The target was the pyrophosphatase of Bailinhaonella thermotolerans.

Target sequence: MDVRTAQKLVMENKHAKGFNVTDVPLEVCLLQGEIAEFFTAWRTSEGDAAEELADVALYVLGLAGILNIDLAEQMEQKISKNAARVYERGANGVMYKTTPEQTSAEH

Starting nanobody, numbered sequentially along its chain: QVQLVESGGGLVQAGGSLRLSCAASGSIIRIRVMGWYRQAPGKQRELVAAIQRGGQTYYADSVKGRFTISRDNAKNTVYLQMNSLKPGDTAVYYCNLVGGPYDDEESYWGQGTQVTVSS

Predicted structure:
Amino acid sequence: MDVRTAQKLVMENKHAKGFNVTDVPLEVCLLQGEIAEFFTAWRTSEGDAAEELADVALYVLGLAGILNIDLAEQMEQKISKNAARVYERGANGVMYKTTPEQTSAEH
Amino acid sequence: QVQLVESGGGLVQAGGSLRLSCAASGSIIRIRVMGWYRQAPGKQRELVAAIQRGGQTYYADSVKGRFTISRDNAKNTVYLQMNSLKPGDTAVYYCNLVGGPYDDEESYWGQGTQVTVSS
Repeated sequence: MDVRTAQKLVMENKHAKGFNVTDVPLEVCLLQGEIAEFFTAWRTSEGDAAEELADVALYVLGLAGILNIDLAEQMEQKISKNAARVYERGANGVMYKTTPEQTSAEH
Repeated sequence: QVQLVESGGGLVQAGGSLRLSCAASGSIIRIRVMGWYRQAPGKQRELVAAIQRGGQTYYADSVKGRFTISRDNAKNTVYLQMNSLKPGDTAVYYCNLVGGPYDDEESYWGQGTQVTVSS
């Protein structure tokens, strides 16, 4: 199942059942709570951490739907941007970010 | 089922304080977020403050530093302490409790309590 299909299914279920489809601060609070549930399940080895993490992902998709964001498109763009970002090793061995835009991306 | 009774509203002068209470009857074991909304005439209802089951809080920017949400688990009650009140805080305040699994969300609302802040 791809991200765009998952987001669509999440929003269809919210609309069909009258769940929150408008209130961004509330959805953020619910998402934050689910992250805490996941962390508790993982840290204590009690409950189902995998299921809690799935619920976290579903809240993120729901939030994207509430905000009318195509999350699949945004993830694809961000992944490509991150892959193109260039780091160089300085004289002290520390990696420094370079600016990969117009001098390197003349296409 | 959960029923909510709000109290503590009223008329207060600017700079004053009020404490709102929302008492829940019935089981709140599934409730994960307890909050206060407000709605002024001609405006959209907005979430003002919320507290999660684990104690984490949210505040709207317009009330941060002035309002404090808290709860008393023994009384199944959530409170909103409102300090340094301004005329712009005038609204009907609604208690809202939300919980249940992701795919079976439950939401309960109080009837609202009027807060009026005079200058």

Every structure and outcome here reflects a computational model's view of the interface, not a laboratory measurement.

## Round 1: Y102I

The CDR3 edit Y102I gave a predicted gain over the starting design and became the reference, the design on which further edits were made and judged. Tyrosine had rested against target D55, L58 and Y59. Isoleucine kept L58 and Y59 but exchanged D55 for K14, while binder R32 gained a hydrogen bond to the backbone of target L30. A compact aliphatic side chain probably suited this patch better than a long aromatic one.

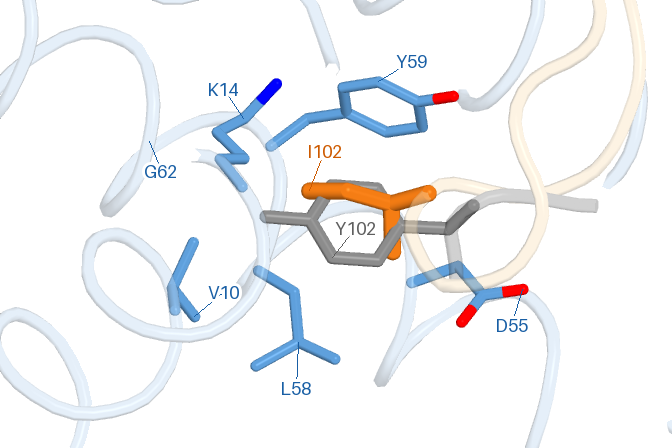
Y102I beside target K14, D55, L58 and Y59, with the old side chain in gray, the new one in orange and target residues in blue. The close-ups each come from a single predicted structure, whose polar contacts are dashed; the description keeps to bonds found in a majority of the models.

## Round 2: D103M

Predicted binding was stronger with D103M, also in CDR3, and the edit was kept. Aspartate had only grazed target N13, K17 and F19. Methionine settled against V10 and N13, and its backbone hydrogen-bonded to N13 and K17. The backbone of binder G100 also bonded to target Y59, although binder R32 lost its bond to target L30. The flexible, nonpolar chain seemed to cover a helical surface that the short carboxylate had left unused.

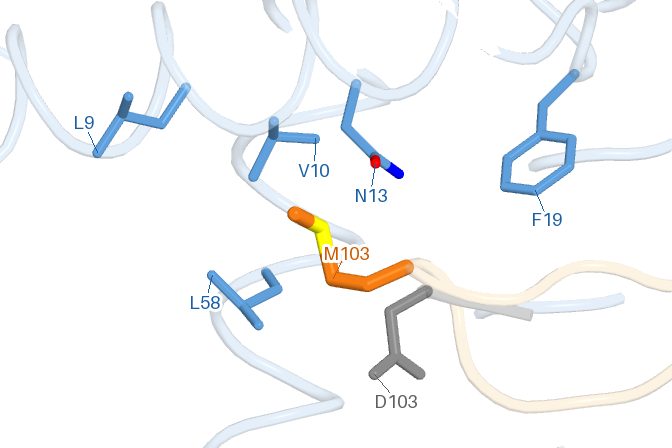
D103M with target V10, N13 and F19.

## Round 3: E105R

E105R in CDR3 was predicted to destabilize the complex and was dropped. Glutamate had touched target F19 and hydrogen-bonded to the backbone of N20, despite lying near the negative E27. Arginine kept F19, reached L30 and formed a salt bridge with E27, but it lost the N20 bond and approached the positive K14. Elsewhere, binder R32 lost a salt bridge to target E37, and binder Q52 lost packing against target C29. Reversing the charge apparently traded one repulsion for another while sacrificing a useful bond.

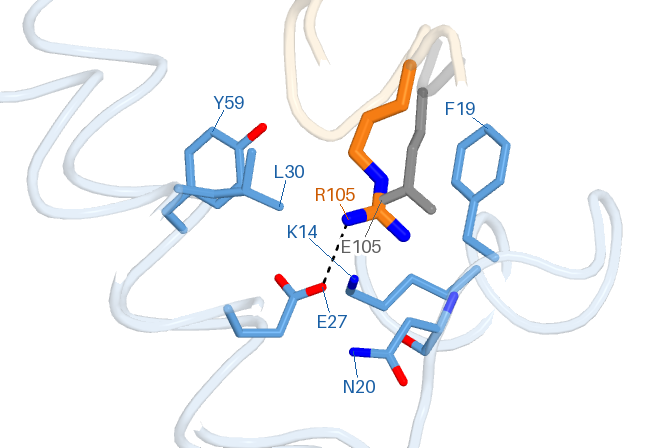
E105R among target K14, F19, N20, E27 and L30.

## Round 4: V33W

The CDR1 edit V33W produced a large predicted loss, so valine stayed. It had fitted against target C29 and L30, whereas tryptophan lay against P25, L26 and C29. Binder Y58 lost its own hold on target P25 and C29, and binder Q52 lost its hydrogen bond to the backbone of target G33. The bulky indole probably competed for space that its neighbors already used.

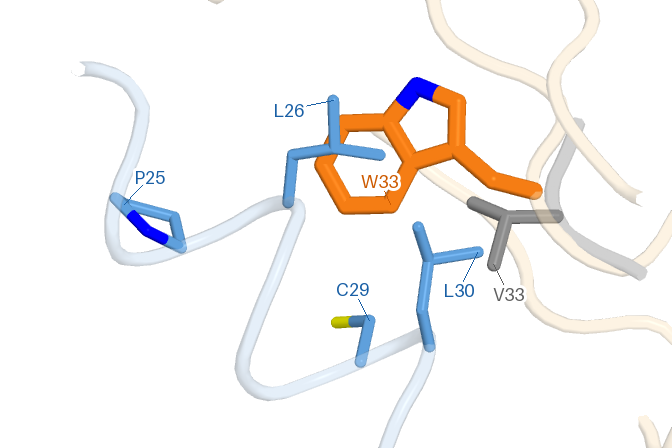
V33W against target P25, L26, C29 and L30.

## Round 5: I102T

I102T in CDR3 was predicted to be deleterious and was not kept. Isoleucine's contacts with target K14, L58 and Y59 gave way to threonine's contact with D55 alone. Binder R32 lost its salt bridges to target E34 and E37, and binder G100 its bond to target Y59. New packing by binder R32 and M103 did not compensate. Threonine was probably too small and polar to anchor the loop in the same place.

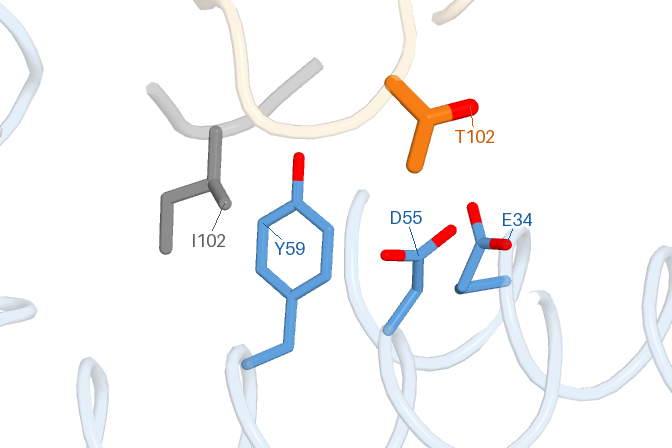
I102T near target E34, D55 and Y59, with the old binder laid onto the new pose.

## Round 6: R32K, G54D and P101G

Together, R32K in CDR1, G54D in CDR2 and P101G in CDR3 were predicted to stabilize the complex, and all entered the reference. Lysine preserved arginine's salt bridges to target E34 and E37. Aspartate brushed target A36, where glycine had made no steady contact, and binder position 101 stayed peripheral. The backbone hydrogen bond to target Y59 passed from binder G100 to I102, which let go of target K14. Removing proline may have let the loop settle differently, but no single edit could be credited.

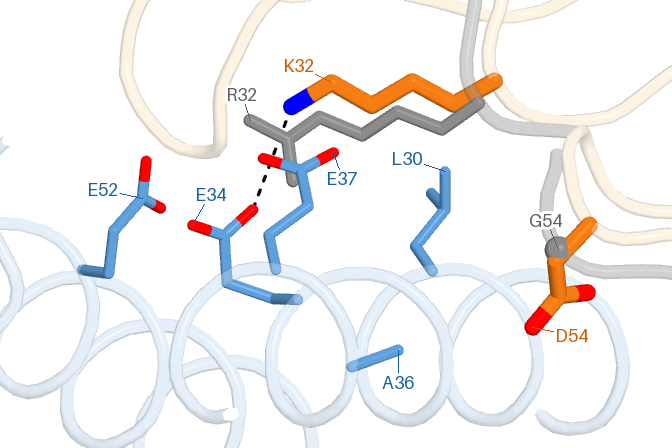
R32K and G54D with target E34, A36 and E37.

## Round 7: V98I

Predicted binding was weaker with V98I in CDR3, and the reference stood. Both side chains met target L26 and L30, so the contacts did not explain the result. The extra carbon may have been awkward in an already snug space.

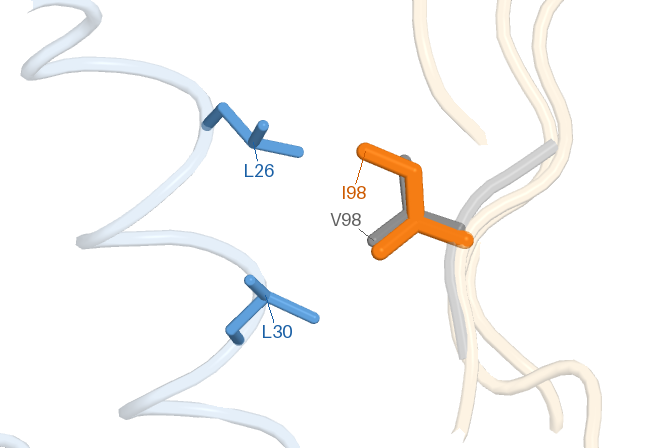
V98I beside target L26 and L30.

## Round 8: K32M, Y58F and I102V

Combining K32M in CDR1, Y58F in CDR2 and I102V in CDR3 brought a predicted loss, and none was retained. Methionine touched target G33 and E37 but could not replace lysine's salt bridges to E34 and E37. Phenylalanine preserved the ring contacts with target P25 and C29, while valine held target L58 and Y59 but fell short of V10, which isoleucine now reached. Binder L47 also parted from target L26, and binder Q52 from target G33. The missing charge was a plausible cause, though not an isolated one.

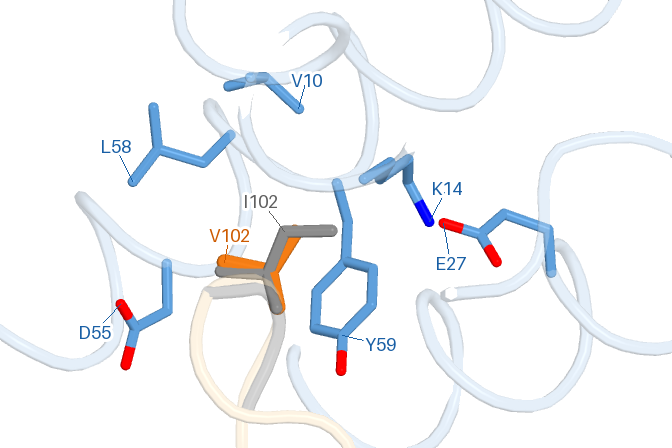
I102V with target V10, L58 and Y59.

## Round 9: Y58N and G101A

Y58N in CDR2 with G101A in CDR3 was predicted to be deleterious, leaving the reference unchanged. Tyrosine had spanned target P25 and C29, but asparagine reached only C29. Alanine, like glycine, made little contact. The salt bridge from binder K32 to target E37 disappeared, as did the contact of binder L47 with target L26. Aromatic rings pack well against proline, so losing the ring may have mattered, although the edits were not separated.

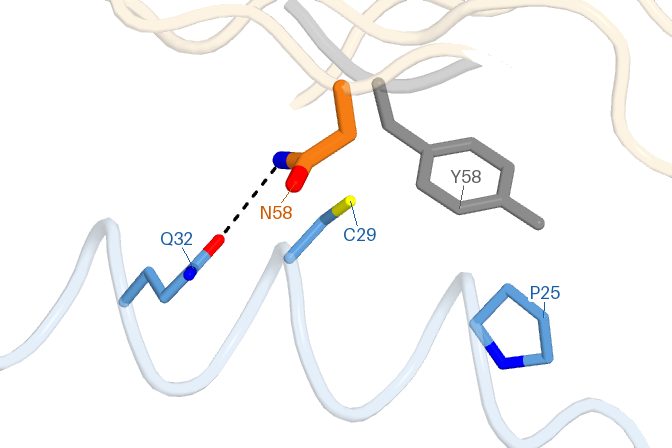
Y58N near target P25, C29 and Q32.

## Round 10: D54Y, Y58N and D104S

D54Y and Y58N in CDR2, joined by D104S in CDR3, made predicted binding much weaker and were discarded. The new tyrosine leaned on target A36 and E37, and serine skimmed target F19 as aspartate had. Asparagine hydrogen-bonded to target Q32 but again gave up P25. Binder Q52 lost both its packing and its hydrogen bond with target C29, and binder L47 left target L26. The added contacts apparently could not offset the disruption along this helix.

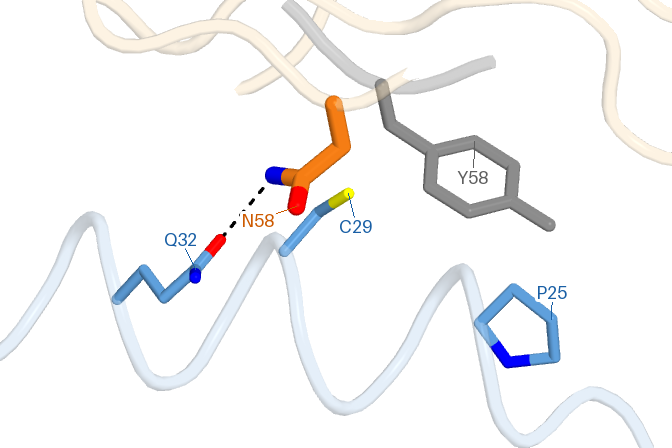
Y58N with target P25, C29 and Q32.

## Round 11: V98R and D104S

The CDR3 pair V98R and D104S was predicted to destabilize the complex and was set aside. Arginine kept valine's contact with target L26 but lost L30, and serine again hardly engaged F19. Salt bridges appeared from binder R30 to target E37 and from binder E105 to target K14, while binder Q52 lost packing against target C29. As with V98I, the result suggested that the target's leucines preferred a small nonpolar partner, though D104S may have contributed.

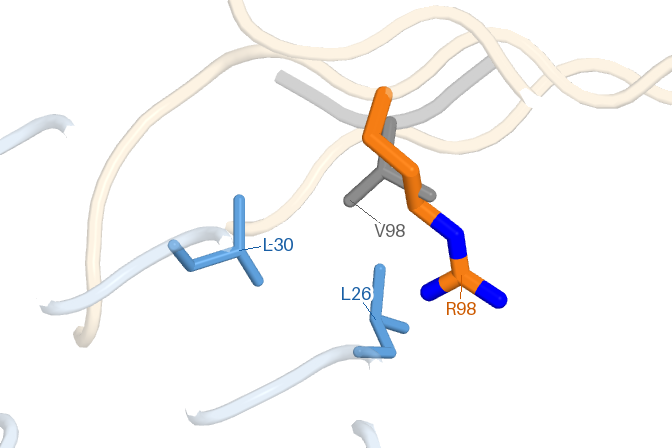
V98R beside target L26 and L30.

## Round 12: E105L

E105L in CDR3 led to a predicted loss, so glutamate remained. Leucine kept the contact with target F19 and removed the like charge near E27, but it could not hydrogen-bond to the backbone of N20. Arginine had lost the same bond, suggesting that it was worth more than relief from the nearby repulsion.

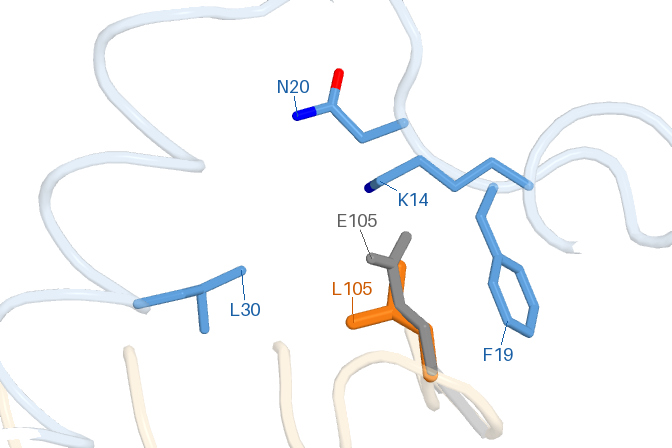
E105L among target K14, F19, N20 and L30.

## Round 13: G101I

G101I in CDR3 was predicted to be neutral and was not carried forward. Glycine had just brushed target Y59, and the much larger isoleucine only grazed D55 and Y59, so a side chain here seemed to have little to grip. Binder K32 lost its salt bridge to target E37 without an evident net cost.

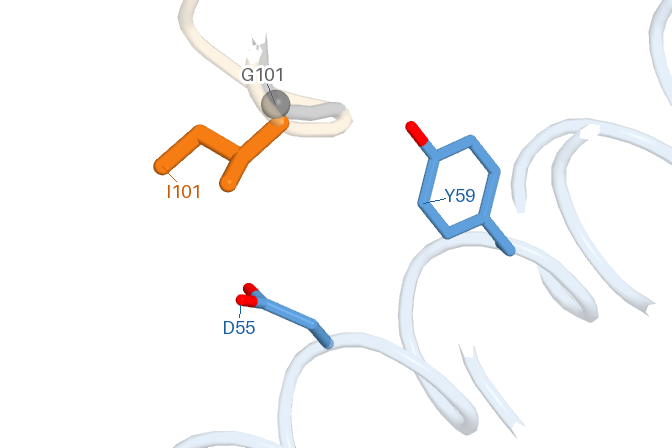
G101I near target D55 and Y59.

## Round 14: A50Q

With A50Q in CDR2, predicted binding was weaker, and alanine was retained. It had scarcely reached target C29, whereas glutamine pressed against P25 and C29. In exchange, binder K32, L47 and Q52 lost their links to target E37, L26 and G33, respectively. As with V33W, added bulk here probably unsettled the surrounding contacts.

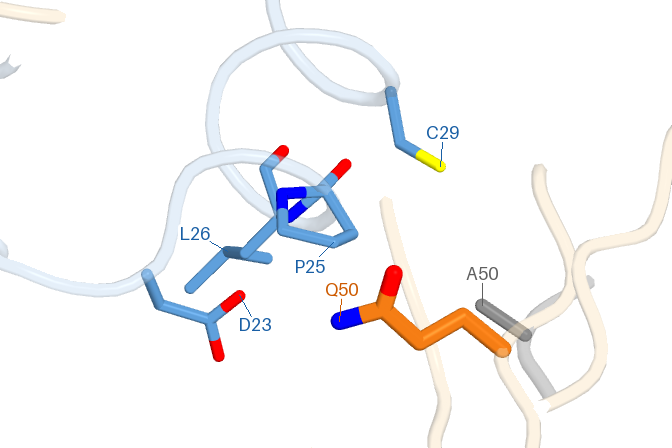
A50Q with target D23, P25, L26 and C29.

## Round 15: I102W and D104F

The CDR3 edits I102W and D104F were predicted to be strongly deleterious and were rejected. Tryptophan hydrogen-bonded to target D55 and lay against D55 and L58, but the packing with V10 and Y59 and the backbone bond to Y59 were gone. Phenylalanine made only glancing contact with target F19. Binder L47, V98 and M103 also lost target L26, L30 and V10, respectively. An oversized residue at binder position 102 was the likelier cause, consistent with round 1, but was not tested alone.

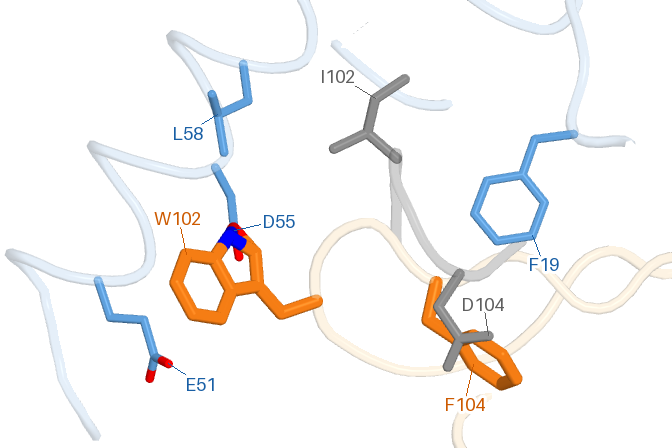
I102W and D104F near target F19, D55 and L58, with the old binder laid onto the new pose.

## Round 16: Q52M and G101S

Q52M in CDR2 with G101S in CDR3 was predicted to be beneficial, and both were adopted. Methionine kept glutamine's packing against target C29 but gave up its hydrogen bonds to Q32 and the backbones of C29 and G33. Serine remained marginal near target Y59. Binder D54 now sat against target A36 and binder Q56 bonded to the backbone of target Q32, while binder L47 lost target L26. CDR2 may have seated better around a nonpolar residue, although neither edit was isolated.

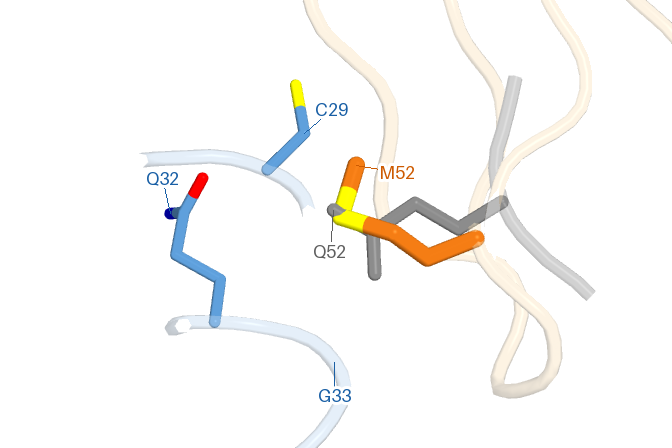
Q52M beside target C29, Q32 and G33.

## What the predictions favored

The design from round 16 was the best overall, with a large predicted gain over the start. It carried R32K, Q52M, G54D, P101S, Y102I and D103M, and its interface was modelled with confidence.

Final sequence: QVQLVESGGGLVQAGGSLRLSCAASGSIIRIKVMGWYRQAPGKQRELVAAIMRDGQTYYADSVKGRFTISRDNAKNTVYLQMNSLKPGDTAVYYCNLVGGSIMDEESYWGQGTQVTVSS

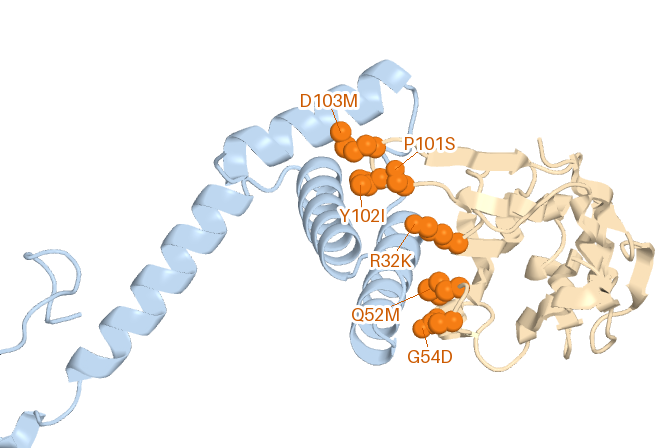
The final complex, with the target in pale blue, the binder in pale orange and side chains changed from the start as orange spheres.

In CDR3, the predictions favored nonpolar side chains of moderate size: isoleucine at 102 against target V10, L58 and Y59, and methionine at 103 against target V10 and N13. They preferred glutamate at binder position 105, apparently for its bond to the target N20 backbone, while position 101 tolerated varied side chains.

Along the target helix from P25 to E37, they favored small binder residues at V33, A50 and V98. The best design also placed an aromatic Y58 against target P25 and C29, a nonpolar M52 against C29, and a positive K32 opposite E34, though these positions were only varied alongside others. Binder Y37, L47 and R53, never edited, engaged target D23, P25 and E37, respectively.

The predictions argued against extra bulk at binder positions 33, 50 and 98, a small polar or large aromatic residue at 102, and giving up the hydrogen bond at 105 to ease a nearby charge. They generally favored new contacts that left the surrounding packing intact.